User: The target is YbeY, a bacterial ribonuclease involved in rRNA maturation. Where does this 71-residue minibinder sit on it?

Target: MIQIEIVADAKFPFDRTALRIHLTKVLVKYKLVDDVEIDVQVVGGRKMSELHKIYMELPGPTDVLSFPLNDPADDRPFISSPDGILRLGDIVVCYSEAVTQALEKQCKVDSQIQFLAEHGLMHLLGFHHE

Starting binder: GLERFIEKLVEKVVSEEPIPSDEYFERYVKYIRIKAMIPFVDDKNVTEEKIEKMVRKEYERLVKIYKEYAQ

Predicted complex (target, then binder):
């Protein structure tokens, strides 16, 4: 079973079902179809700025951050939890940055959130790209 | 609050046998520090050190409980 936990304040509206479907398709593409969990959090600019400062030592908000439990850049192998679930980590998406970028690209906010979350997932899977 | 949130996260890991290996738990502690910080990052009373102490305390509590049931 693929498990995607989504946490967001109600003041940040988006299609959670579409996001789950999108990220599930990405996981299936990479053959991660059973006993996998990721967490996605959608936050505002203030919280994202604090996270960006604390963990990346950079000022201001960014559009997406990822926090791997199983970091592919780490020399240690991937490790499953005792319950047999492979927990990849957390993806944090900045809602206000997603809105700004959706306006610039003339696309839907839901599409931009899905794009940013996929970018974060690729980082959790060990693909480091822009 | 923070304490309740941490209790749920640790319980998710230490819910049944087998008890987590020390290597898994140490990676999990690092992960939980970050995971707990995200919703509480703007609370001045919450630090990664405080979170780590709470996680380790709860883990030790649950491991002791599971060992007592095994006897």
């Amino acid at each position: 079973m693929i498990q995607i936990e989504i946490v967001a304040d109600a003041k940040f509206p988006f299609d959670r079902t579409a996001l789950r479907i999108h990220l599930t398709k990405v996981l299936v593409k990479y053959k991660l179809v059973d006993d996998v969990e990721i967490d996605v959090q959608v936050v505002g600019g203030r919280k994202m700025s604090e996270l960006h400062k604390i963990y990346m030592e950079l000022p201001g908000p960014t559009d997406v951050l990822s926090f791997p439990l199983n970091d592919p850049a780490d020399d240690r192998p991937f490790i499953s939890s005792p319950d047999g679930i492979l927990r990849l980590g957390d993806i944090v998406v900045c809602y206000s940055e997603a809105v700004t970028q959706a306006l610039e690209k003339q696309c839907k906010v839901d599409s931009q959130i899905q794009f940013l979350a996929e970018h974060g997932l690729m980082h959790l899977l060990g693909f480091h790209h822009e | 609050g923070l304490e309740r949130f941490i209790e749920k996260l640790v319980e998710k890991v230490v819910s049944e046998e087998p008890i987590p290996s020390d290597e898994y738990f140490e990676r999990y502690v690092k992960y939980i520090r970050i995971k707990a910080m995200i919703p509480f990052v703007d609370d001045k009373n919450v630090t990664e050190e405080k979170i780590e102490k709470m996680v380790r305390k709860e883990y030790e509590r649950l491991v002791k409980i599971y060992k007592e049931y095994a006897q």

Model: Its second helix lies across target strands bearing acidic Asp39 and Asp90, between a hydrophobic patch (Leu51, Tyr55, Phe67) and a loop containing Ile79 and Pro82. All structures and binding outcomes here are computational estimates, not measurements. Each candidate is made from, and compared with, the best design so far, called the template.

User: What does Pro39Trp + Glu48Tyr do to the binder?

Model: Predicted binding is reduced. Pro39's backbone hydrogen-bonds to target Lys47, and Glu48 hydrogen-bonds to target Tyr55. The candidate cannot be placed reliably, and neither substitution can be singled out.

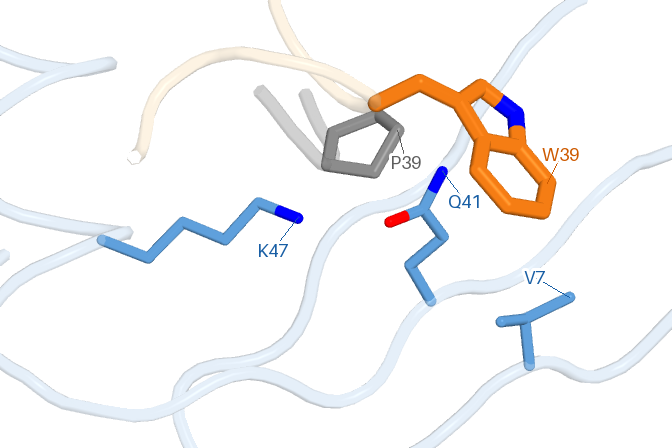
Pro39Trp near target Val7, Gln41 and Lys47, with the old side chain gray, the new orange and target residues blue. Here and below, any dashes link polar atoms that lie close in one sampled model; some don't hold up in repeat predictions, and the text doesn't count them.

User: And Arg27Glu + Glu48Tyr?

Model: This pair underperforms in silico. Arg27 rests against target Leu69, Arg76 and Ile79 and hydrogen-bonds to the Pro77 backbone. Glutamate cannot donate that bond, but with no dependable model, Glu48Tyr is equally suspect.

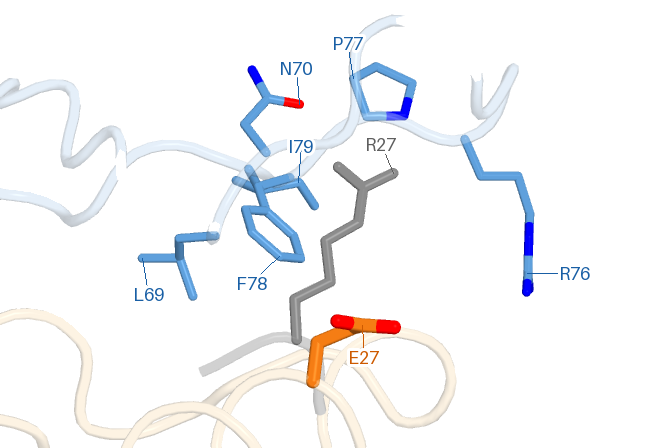
Arg27Glu beside target Leu69, Arg76, Pro77 and Ile79.

User: What about Lys35Ala?

Model: It is predicted to be damaging. Lys35 forms salt bridges with target Asp39 and Asp90. Alanine leaves the docking uncertain, suggesting that this charge pairing anchors helix 2.

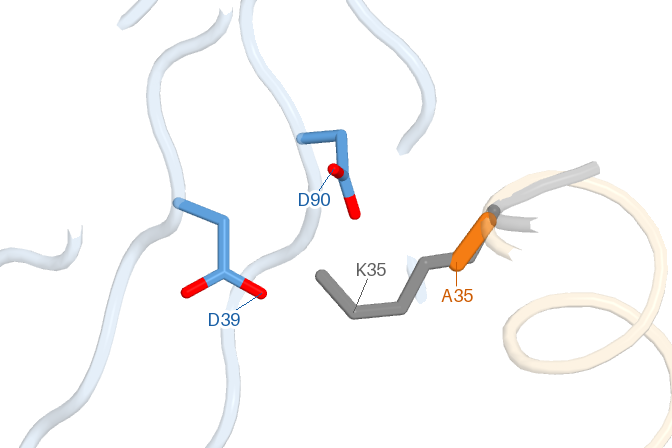
Lys35Ala laid onto the template's pose, with target Asp39 and Asp90.

User: Pro39Trp alone?

Model: It is predicted to be tolerated, without gain, so the template stays. Tryptophan keeps the backbone bond to target Lys47 and reaches Val7, while binder Tyr31 loses target Asp90. This points toward Glu48Tyr as the liability in the first candidate.

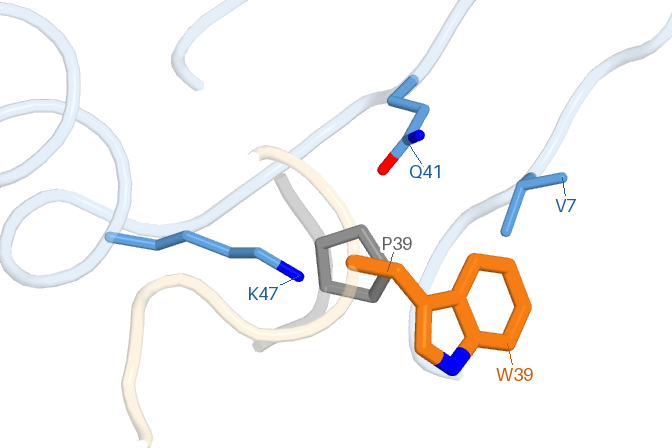
Pro39Trp with target Val7, Gln41 and Lys47.

User: How does Val41Ser fare?

Model: It is expected to reduce affinity. Val41, in the loop after helix 2, nestles against target Lys47, Glu50 and Leu51. Small, polar serine probably covers that surface poorly, and no clear binding mode emerges.

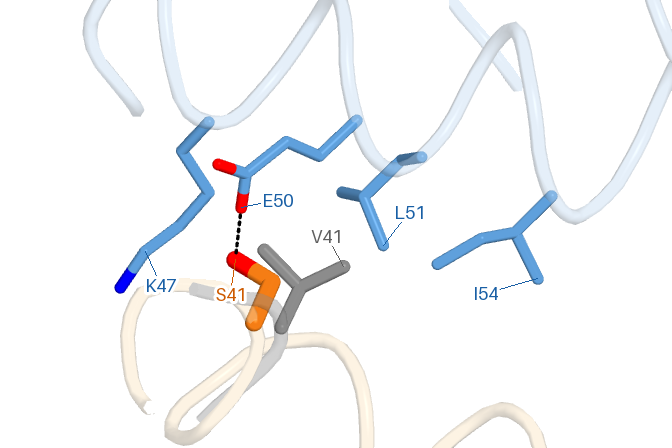
Val41Ser near target Lys47, Glu50 and Leu51.

User: Ile34Asn + Glu48Asp?

Model: Predicted binding is reduced, with no reliable placement. Ile34 contacts target Tyr55 and Phe67, and binder Glu48 reaches that tyrosine from helix 3. Either asparagine's polarity or aspartate's shorter reach could be responsible.

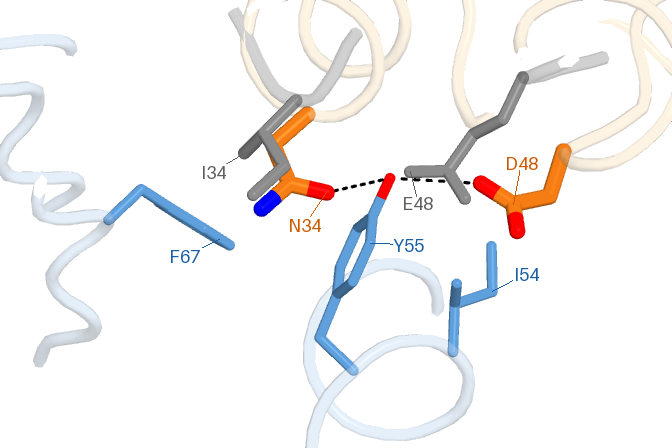
Ile34Asn + Glu48Asp around target Ile54, Tyr55 and Phe67.

User: Tyr24Ser + Asp42Ser?

Model: The candidate underperforms in silico. It removes the ring lying along target Ile79 to Pro82 and the charge paired with target Arg46. The resulting complex is uncertain, and either loss may matter.

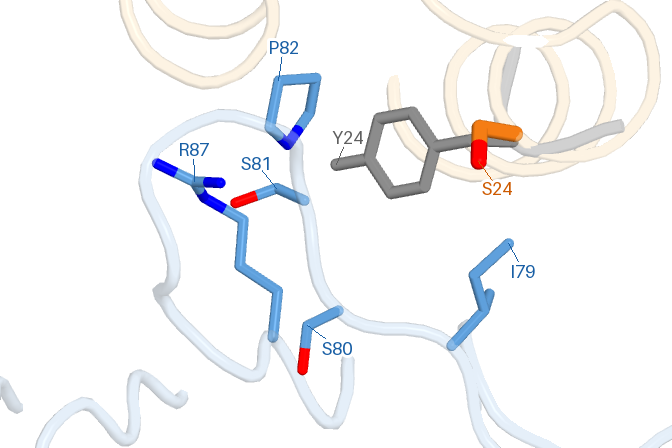
Tyr24Ser laid onto the template's pose, beside target Ile79 to Pro82.

User: What happens with Tyr24Phe?

Model: It is expected to enhance affinity, and this becomes the template. Phenylalanine keeps the contacts with target Ile79 to Pro82, so the hydroxyl appears dispensable. Binder Pro18 now also touches target Pro82, and binder Lys35 settles against target Asp90.

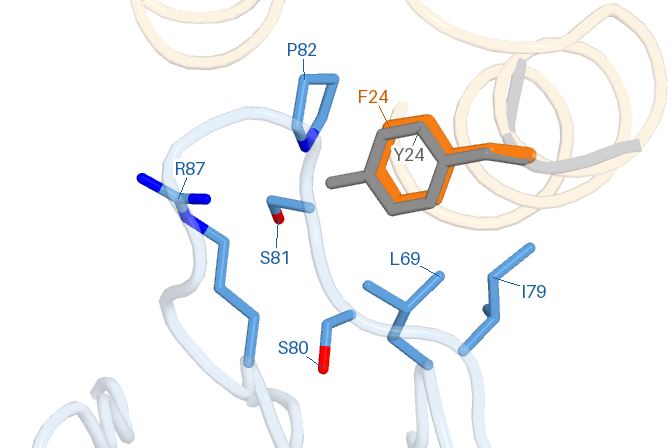
Tyr24Phe against target Ile79, Ser80, Ser81 and Pro82.

User: Glu23Met + Phe24Leu?

Model: Together they are predicted to be damaging, leaving no trustworthy arrangement. Both original residues contact target Ile79, with the ring extending to Pro82. Leucine may cover that loop less well, though methionine's effect cannot be separated.

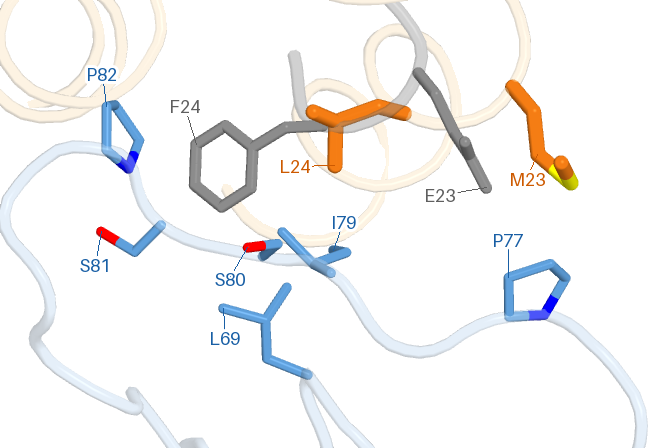
Glu23Met + Phe24Leu near target Pro77, Ile79 and Pro82.

User: Asp42Gln?

Model: Predicted binding is improved, and Gln42 is carried forward. In the template, this loop aspartate leans on target Lys47; glutamine only grazes Arg46, Lys47 and Glu50. The contacts offer little explanation, though removing negative charge near target Glu50 might help.

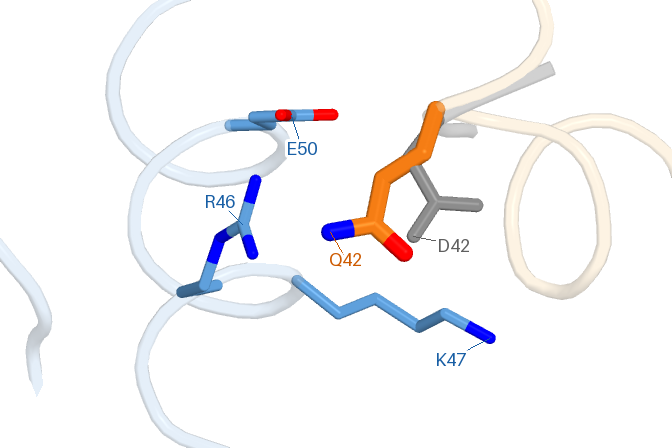
Asp42Gln beside target Arg46, Lys47 and Glu50.

User: What about Pro39Phe?

Model: It is expected to reduce affinity sharply. Phenylalanine makes a backbone hydrogen bond to target Lys47, which proline now only brushes, but distant binder Lys12 loses its salt bridge to target Glu37. Since tryptophan is tolerated in the starting design, bulk alone is no explanation.

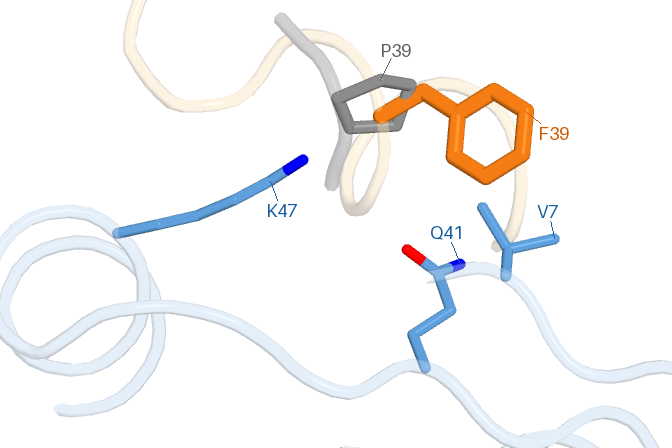
Pro39Phe near target Val7, Gln41 and Lys47.

User: Tyr31Arg?

Model: Predicted binding is greatly reduced. Tyr31, midway along helix 2, lies on target Leu69 and Gly89 and hydrogen-bonds to Asp90. Arginine might seem suited to the nearby acids, but on this template it gives no credible complex, so the cause is unclear.

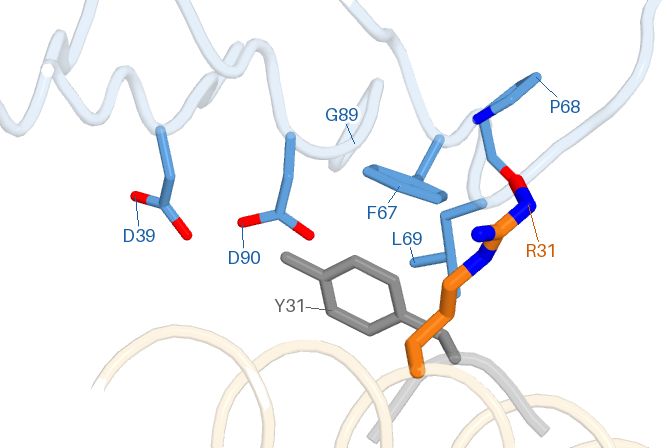
Tyr31Arg among target Asp39, Leu69, Gly89 and Asp90.

User: And Glu23Asn?

Model: It underperforms markedly in silico. Glu23 skims target Arg76 and Ile79, whereas asparagine rests on Ile79. Binder Lys12 loses target Glu37, while binder Arg27 gains a salt bridge to target Asp74. These mixed changes do not explain so large a drop.

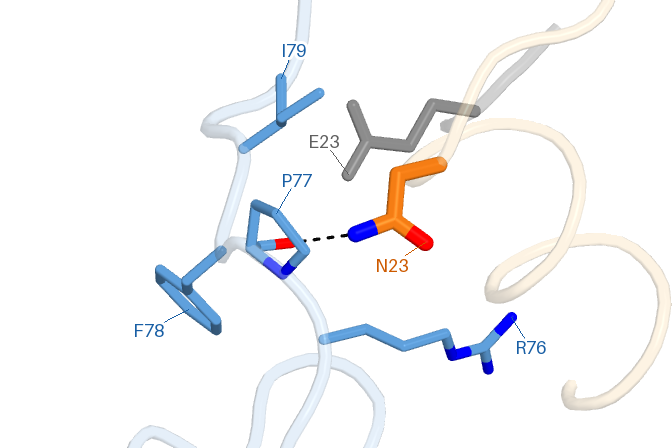
Glu23Asn beside target Arg76 to Ile79.

User: Pro18Tyr?

Model: It is predicted to be severely damaging, with the docking unresolved. Pro18 meets target Pro82 from the loop before helix 2. Tyrosine may crowd that spot or loosen a loop that proline stiffens.

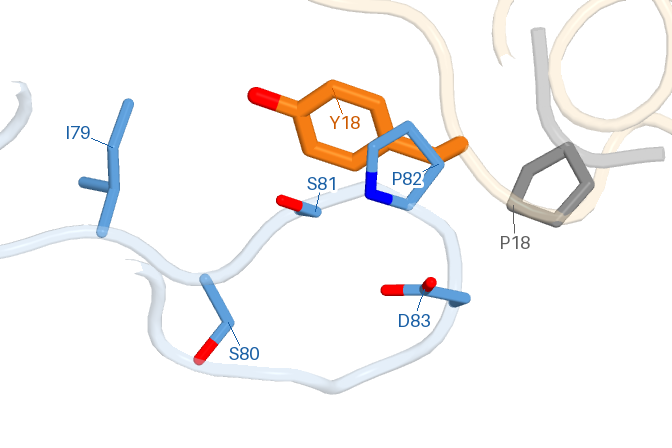
Pro18Tyr laid onto the template's pose, near target Ser81, Pro82 and Asp83.

User: How about Ile34Val + Pro39Glu?

Model: The pair outperforms in silico and joins the template. Valine preserves hydrophobic contact with target Tyr55 and Phe67. The backbones of binder Glu39 and Ile38 bond to target Lys47, and binder Glu23 pairs with target Arg76. Neither substitution can take sole credit. Binder Lys12 loses its bridge here too, so that bridge seems inessential.

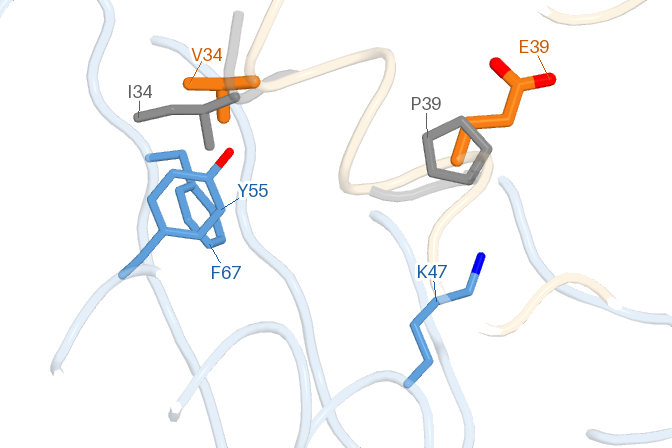
Ile34Val + Pro39Glu with target Lys47, Tyr55 and Phe67.

User: Tyr31Arg + Met54Phe?

Model: This combination is predicted to be advantageous, and both are kept. Arg31 retains tyrosine's contacts with target Leu69 and Gly89 and forms salt bridges to Glu37, Asp39 and Asp90, despite nearby Arg87. Binder position 54, in helix 3, has no lasting target contact before or after. Arginine's different fate here may depend on Phe54, on the preceding pair, or on both.

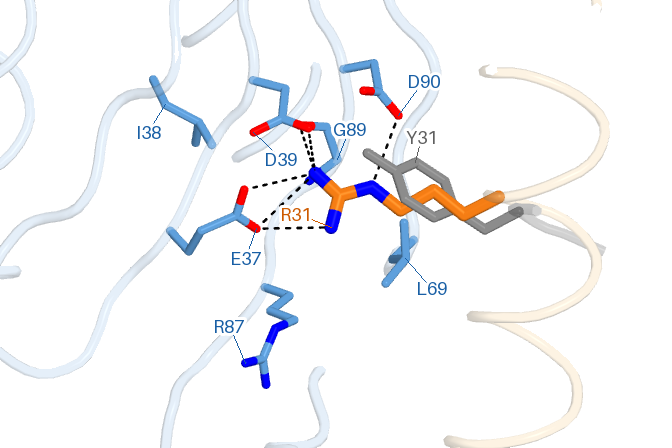
Tyr31Arg among target Glu37, Asp39, Arg87 and Asp90.

User: Val41Pro + Ile65Phe?

Model: Predicted binding is strongly reduced, and the binder shifts position. Proline gives up valine's contacts with target Glu50 and Leu51 and scarcely reaches Lys47. In helix 3, phenylalanine loses isoleucine's hold on target Pro82 and Asp83. Either could drive the shift.

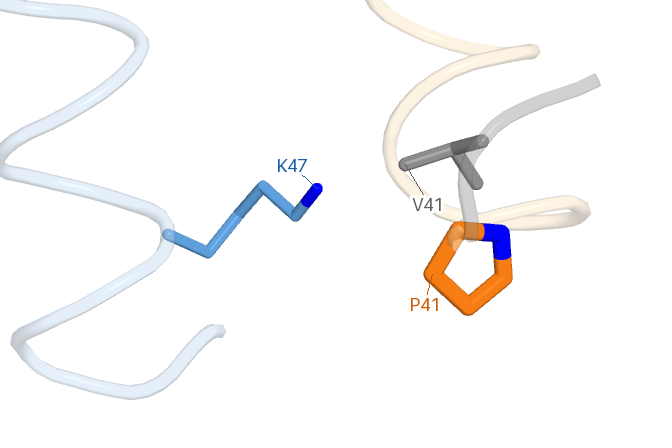
Val41Pro near target Lys47, with the old binder laid onto the new pose.

User: Arg61Glu + Ile65Asp?

Model: These are expected to reduce affinity. Reversing Arg61's charge removes its salt bridge to target Glu5. Asp65 keeps isoleucine's contacts and bonds to the backbone of target Asp83, but brings like charges together. Both plausibly suit this acidic surface poorly, though their effects are not separated.

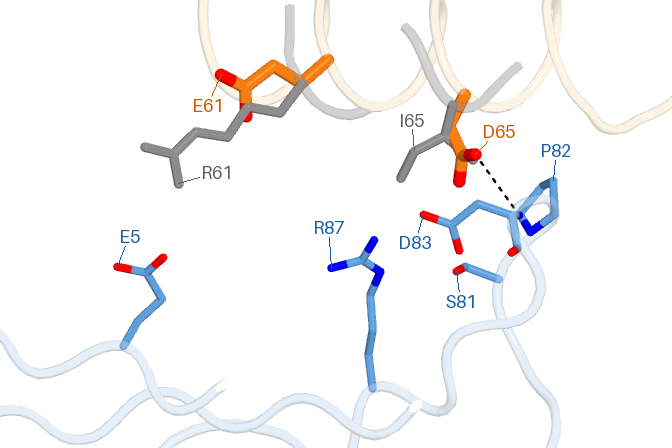
Arg61Glu + Ile65Asp near target Glu5, Pro82 and Asp83.

User: What does Arg31Tyr do?

Model: The reversion underperforms in silico, so arginine stays. Tyrosine still contacts target Leu69 and Gly89 and hydrogen-bonds to Asp90, but cannot form the salt bridges. With binder Phe54 unchanged, this isolates a predicted benefit of Arg31 in this template.

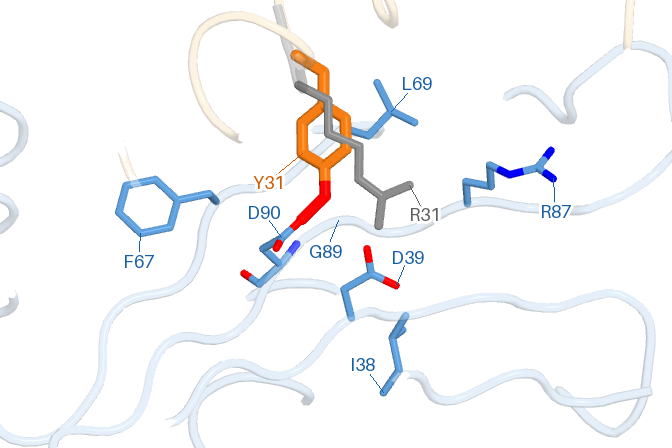
Arg31Tyr with target Asp39, Leu69, Gly89 and Asp90.

User: Which design is best overall, and what does this target want?

Model: The best carries Tyr24Phe + Tyr31Arg + Ile34Val + Pro39Glu + Asp42Gln + Met54Phe. It is modelled confidently, with predicted binding far above the starting design's.

Final binder: GLERFIEKLVEKVVSEEPIPSDEFFERYVKRIRVKAMIEFVQDKNVTEEKIEKFVRKEYERLVKIYKEYAQ

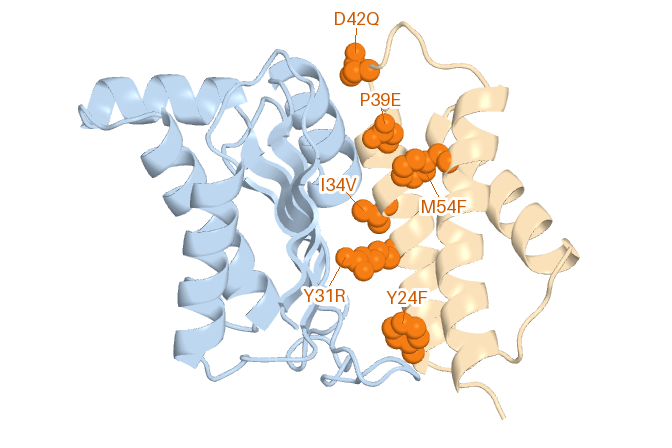
The final complex, with the target pale blue, the binder pale orange and side chains differing from the start as orange spheres.

Model: The predictions favor a helix presenting positive charge to target Glu37, Asp39 and Asp90. Binder Lys35 and Arg31 supply it, although arginine helps only alongside the later substitutions.

On either side, they favor hydrophobic contact. Binder Phe24 lays a ring on the target's Pro82 loop, where binder Arg27 adds hydrogen bonds to the backbone. Binder Val34, Ile38 and Val41 bring branched side chains to the target's Leu51, Tyr55 and Phe67 patch. At the binder's edges, neutral glutamine is preferred to aspartate at 42, and Pro18 and Glu23 are worth keeping. So are Glu48, Arg61 and Ile65, though that evidence comes from paired substitutions.

They disfavor removing the binder's charge at 35, placing small polar residues at its hydrophobic contacts, putting phenylalanine at 39, and making 61 and 65 acidic together. Position 31 shows why a substitution rejected on one template can deserve another look on the next.